# Mutations in an antibody Fv modelled against a phage head-tail joining protein

The starting design is an antibody Fv directed at a head-tail joining protein from an unclassified Caudoviricetes phage.

Target sequence: MAQEEFYLPGNLTGIATSGQFNGPEEDSEASVIYEHERCVAAWLEYTLENEGVSTTRRIQILPQPRNALSHSILPAGAKYRLIANVGNRGFFRGRIIY

Starting design: VH: QVQLVQSGAEVKKPGSSVKVSCKASGYTLSKYYLHWVRQAPGQGLEWIGWILAGYGLIEYNEKFKGKATITADESTNTAYMELSSLRSEDTAVYYCARKSKYSKLGYWGQGTLVTVSS VL: DIQMTQSPSTLSASVGDRVTITCRSSQSLLYLNGVNYLEWYQQKPGKAPKLLIYKASNLESGVPARFSGSGSGTEFTLTISSLQPDDFATYYCFQGVGRVATFGQGTKVEVK

All structures and binding changes here come from computation, not experiment. Numbering is sequential along each chain; binder residues are marked VH or VL, and unmarked residues are the target's.

VH Tyr33 packs against Glu29 and His71 and hydrogen-bonds to Ser31, while in CDR-H2, VH Tyr55 covers Met1 and Ile97. VL Tyr37 and VL Lys55 engage Asp27, and in CDR-L3, VL Val97 rests on Ile73. Each variant is compared with the template, the best design so far.

## 1. VH S103M and VL L32G

This variant is expected to enhance affinity and becomes the template. In CDR-H3, VH Met103 packs against Asp27, Ser28, Glu29 and Ile73, which the short serine only grazed. VL Gly32 trades leucine's packing on Thr56 and Arg57 for a backbone hydrogen bond to Tyr46. Either mutation could be responsible.

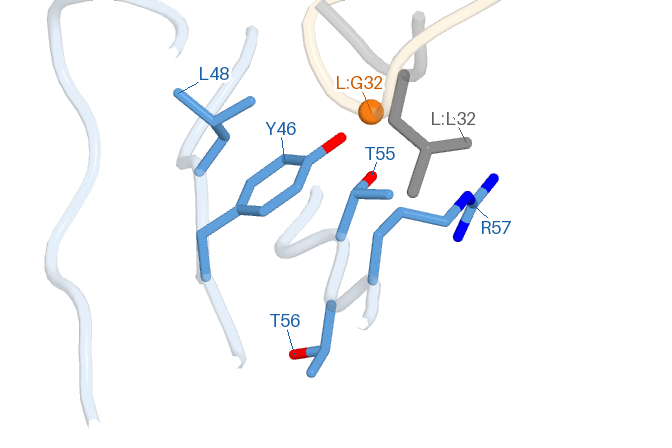
VL L32G near Tyr46, Thr56 and Arg57, with the old side chain gray, the new residue orange and the target blue. Only one of the repeated predictions is pictured each time, with dashes for its possible hydrogen bonds; the description keeps to bonds found in a majority of the models.

## 2. VH Y33D/W50Y

The pair is predicted to impair binding severely. No reliable pose emerges, but aspartate would remove the ring and hydroxyl of VH Tyr33 and put negative charge near Glu29. VH Trp50, which packed on His71, also shrinks.

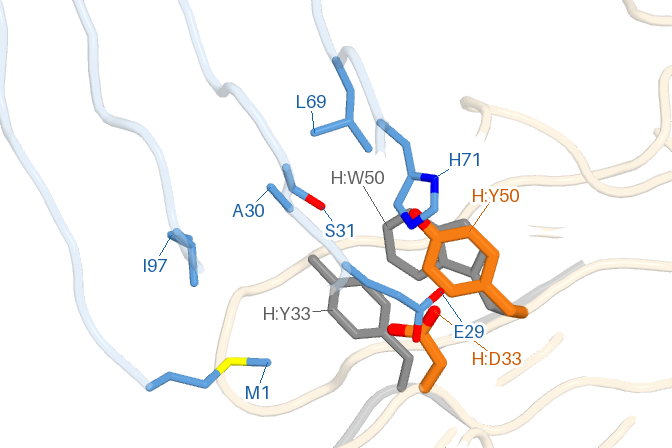
VH Y33D/W50Y laid onto the template's pose, near Glu29, Ser31 and His71.

## 3. VL R99G

The glycine variant ranks lower. VL Arg99 only brushed Gln64, Asn67 and His71, and glycine keeps just the last of these. A salt bridge from VH Lys99 to Glu29 also disappears, but the local contacts explain little.

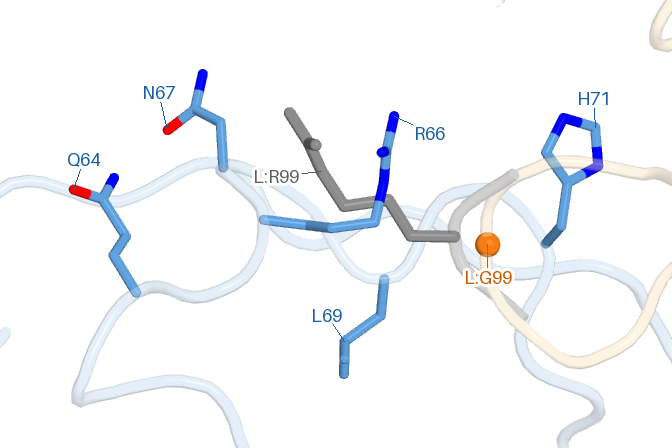
VL R99G near Gln64, Asn67 and His71.

## 4. VL R99W

Tryptophan here is expected to reduce affinity sharply. It packs on Pro65 and Arg66, while VL Asn33 shifts from Leu48 to Pro75. Added bulk may disturb the fit more than the new packing helps.

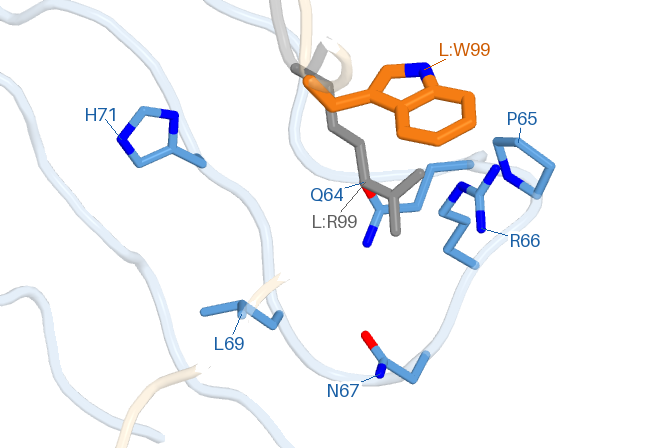
VL R99W near Pro65, Arg66 and His71.

## 5. VH Y55F and VL Y31E/Y37Q/R99K

This combination ranks far lower and cannot be placed with confidence. In the template, VL Tyr31 packs on Tyr46, Ile73 and Pro75, and VL Tyr37 on Asp27 and Ile73. Losing both rings plausibly hurts, although no mutation is isolated.

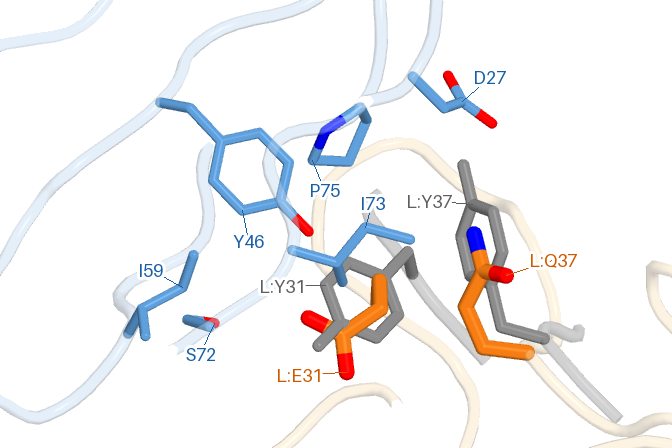
VL Y31E/Y37Q laid onto the template's pose, near Asp27, Tyr46, Ile73 and Pro75.

## 6. VH Y33I/L57T and VL Y37S/R99K

Predicted binding is strongly impaired, and the pose is uncertain. Isoleucine cannot reproduce the hydrogen bonds from VH Tyr33 to Ser31, and VL Ser37 is probably too short to reach Asp27. VH Leu57, which packed on the target's Ile33, is shortened too.

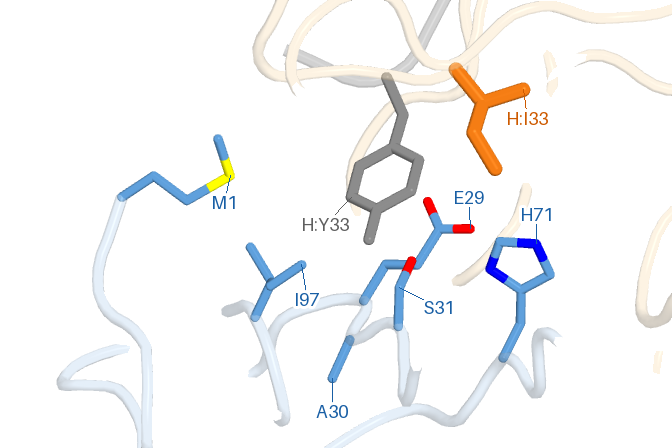
VH Y33I near Met1, Glu29, Ser31 and His71.

## 7. VL R99Q

Glutamine is predicted to improve binding and is carried forward. Where arginine made glancing contact, VL Gln99 packs on Arg66, Ser70 and His71 and hydrogen-bonds to the backbone of Leu69 and His71. A neutral, medium-length amide seems to suit this strand, offering polar groups that glycine lacks without tryptophan's bulk or arginine's charge near Arg66.

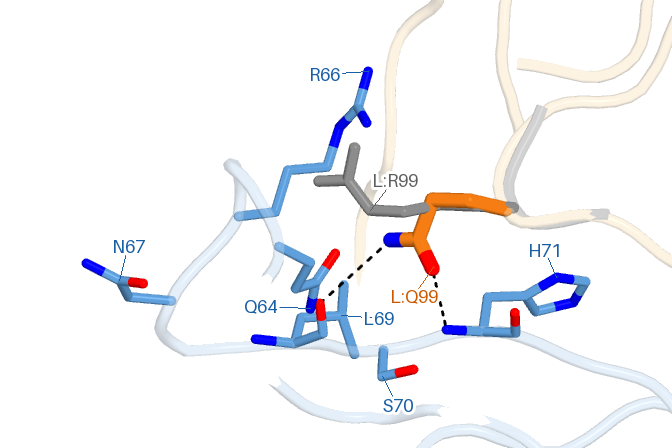
VL R99Q near Arg66, Leu69, Ser70 and His71.

## 8. VH K31E/I58V and VL Y31R/V97M

These mutations together rank higher and enter the template. VL Arg31 keeps tyrosine's packing on Tyr46 and Pro75, reaches Ile59, and trades packing on Ile73 for a hydrogen bond to its backbone. VL Met97 still rests on Ile73, and both VH positions remain peripheral. The gain may lie in VL, and it comes despite losing the VH His35 hydrogen bond to Glu29 and the VH Glu59 salt bridge to Arg66.

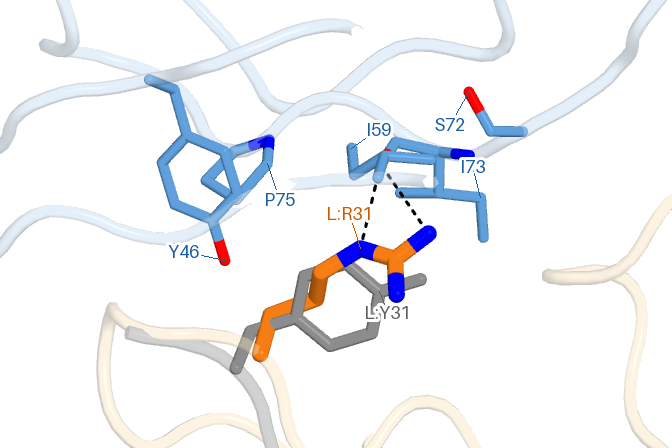
VL Y31R near Tyr46, Ile59, Ile73 and Pro75.

## 9. VH K104P and VL L30I/N33M/G98T

Affinity is expected to increase, and this variant becomes the template. VL Met33 packs on Leu48 and Val53, a nonpolar patch suited to methionine, whereas asparagine lay on Pro75. VL Thr98 loses glycine's backbone hydrogen bond to His71, and VH Pro104 and VL Ile30 make little or no contact. Hydrogen bonds form from VH His35 to Glu29, VL Arg31 to Ser72 and VL Gly32 to Arg57, so the benefit may be shared.

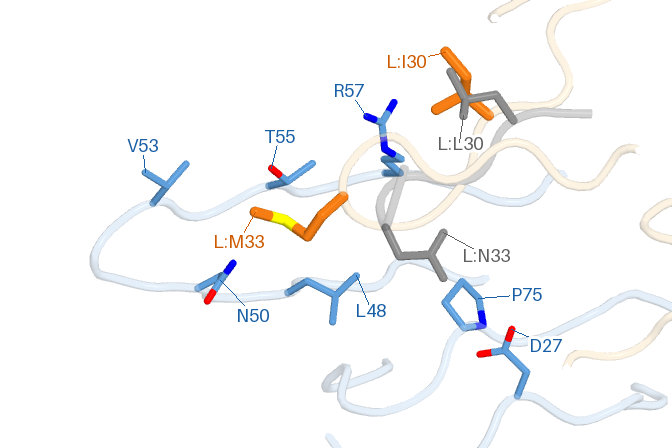
VL L30I/N33M near Leu48, Val53, Arg57 and Pro75.

## 10. VH M103S and VL R31Y/G32L/Q99R

Restoring these starting residues is predicted to impair binding greatly. VH Ser103 loses methionine's packing, VL Tyr31 drops the hydrogen bonds to Ser72 and Ile73, and VL Arg99 drops those to Leu69 and His71. VL Leu32 gains packing but forfeits glycine's backbone bonds, and the new contacts apparently do not compensate.

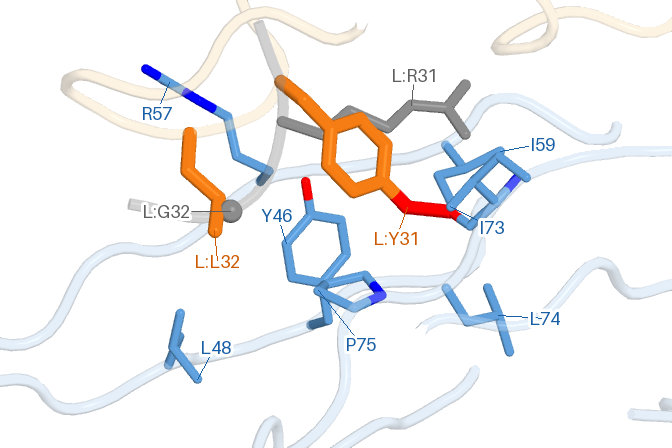
VL R31Y/G32L near Tyr46, Leu48, Arg57, Ile73 and Pro75.

## 11. VH L52M/Y55K

The variant ranks much lower. VH Met52 loses leucine's contact with Met1, although VH Lys55 still packs on Met1 and Ile97 and hydrogen-bonds to the Glu29 backbone. The cost may be indirect, since VH Tyr33 loses its hold on both Met1 and Ser31.

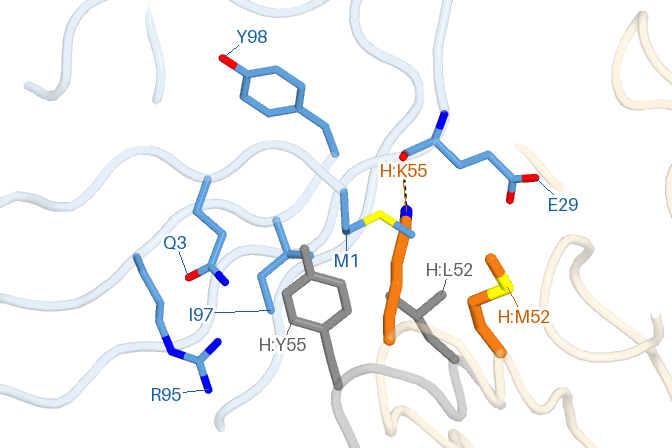
VH L52M/Y55K near Met1, Glu29 and Ile97.

## 12. VL R31P/G96D

A large reduction in affinity is expected. VL Pro31 gives up arginine's contacts with Ile59, Ser72 and Ile73, and the backbone hydrogen bonds of VL Gly32 vanish, perhaps because proline constrains the loop. VL Asp96 replaces a glycine that skimmed Ile73 and brings a probably repulsive charge close to Glu29.

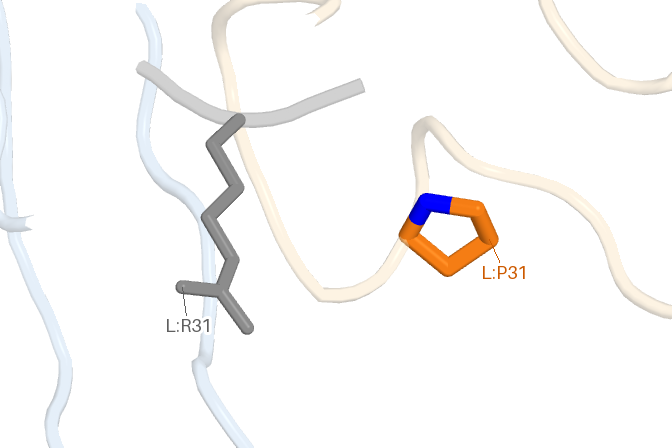
VL R31P with the template laid onto the variant's pose, where no target residue is close enough to be drawn.

## 13. VL Y37L

Leucine is predicted to impair binding. It keeps the packing on Ile73 but loses tyrosine's packing and hydrogen bond with Asp27, and VL Met97 no longer packs on Ile73. The position appears to need a hydroxyl at the end of a ring, as well as nonpolar surface.

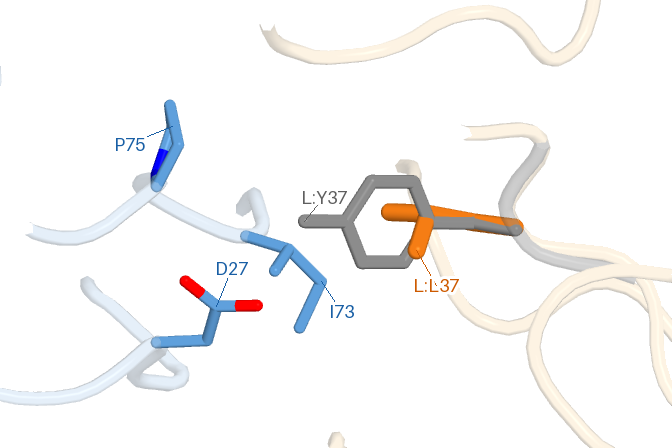
VL Y37L near Asp27, Ile73 and Pro75.

## 14. VH Y33R/Y55F/Y102G and VL G34P

This set ranks far below the template. VH Arg33 keeps contact with Glu29, Ser31 and His71 but loses Met1 and the Ser31 backbone bond. VH Phe55 packs as tyrosine did, and the other two positions had little contact. With salt bridges also forming to Glu26 and Glu29, the contacts do not explain so large a drop.

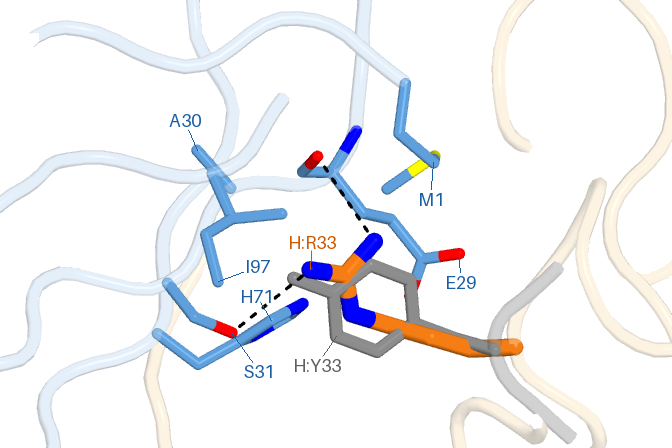
VH Y33R near Met1, Glu29, Ser31 and His71.

## 15. VH Y55L/M103I

The pair is expected to reduce affinity markedly and yields no dependable pose. Leucine may cover Met1 and Ile97 less well than tyrosine, and branched isoleucine may lack methionine's reach along Asp27 to Glu29.

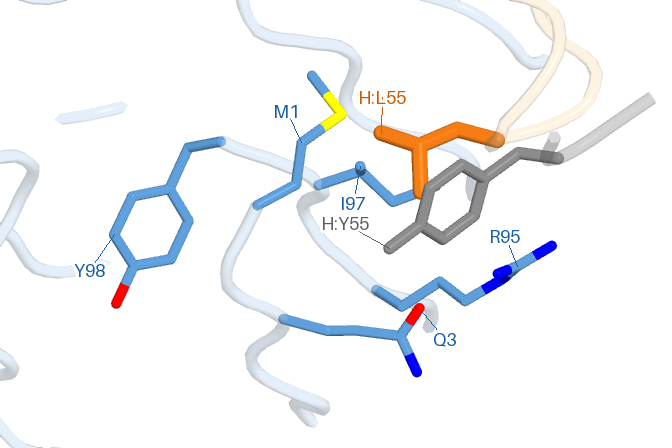
VH Y55L laid onto the template's pose, near Met1, Arg95 and Ile97.

## Final design

Variant 9 is the best design, ranking far above the start with a confidently predicted interface. It carries VH K31E/I58V/S103M/K104P and VL L30I/Y31R/L32G/N33M/V97M/G98T/R99Q.

Final sequence: VH: QVQLVQSGAEVKKPGSSVKVSCKASGYTLSEYYLHWVRQAPGQGLEWIGWILAGYGLVEYNEKFKGKATITADESTNTAYMELSSLRSEDTAVYYCARKSKYMPLGYWGQGTLVTVSS VL: DIQMTQSPSTLSASVGDRVTITCRSSQSLIRGMGVNYLEWYQQKPGKAPKLLIYKASNLESGVPARFSGSGSGTEFTLTISSLQPDDFATYYCFQGMTQVATFGQGTKVEVK

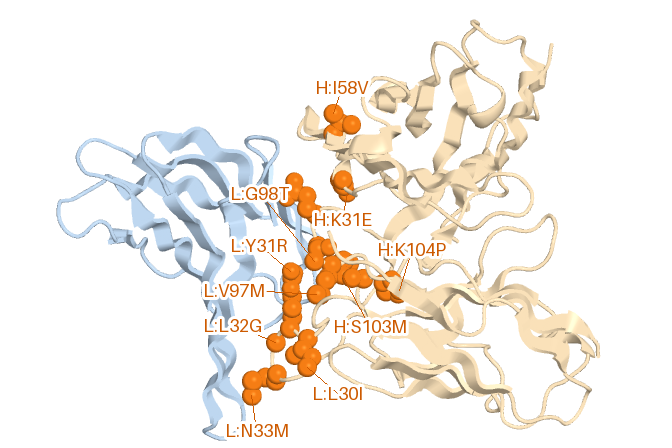
The final complex, with the target pale blue, the binder pale orange and side chains that differ from the start as orange spheres.

## What the target wants from a binder

The predictions favor hydrogen bonds to the backbone of the target's Leu69 to Ile73 strand, combined with packing on Ile73. Single mutations give the clearest evidence: a neutral amide at VL Gln99, and a ring with a hydroxyl at VL Tyr37 to bridge Asp27 and Ile73.

Grouped mutations support, less certainly, flexible nonpolar side chains at VH Met103 over Asp27 to Glu29, VL Met97 on Ile73 and VL Met33 on Leu48 and Val53. They also support a long hydrogen-bond donor at VL Arg31 and a backbone left accessible at VL Gly32. VH Tyr33 at Ser31 and VH Tyr55 over Met1 and Ile97 seem worth keeping, since every variant replacing either ranks far lower, though always alongside other mutations.

The models disfavor glycine or tryptophan at VL position 99, leucine at VL position 37 and, more tentatively, proline at VL position 31 or acidic side chains near Glu29.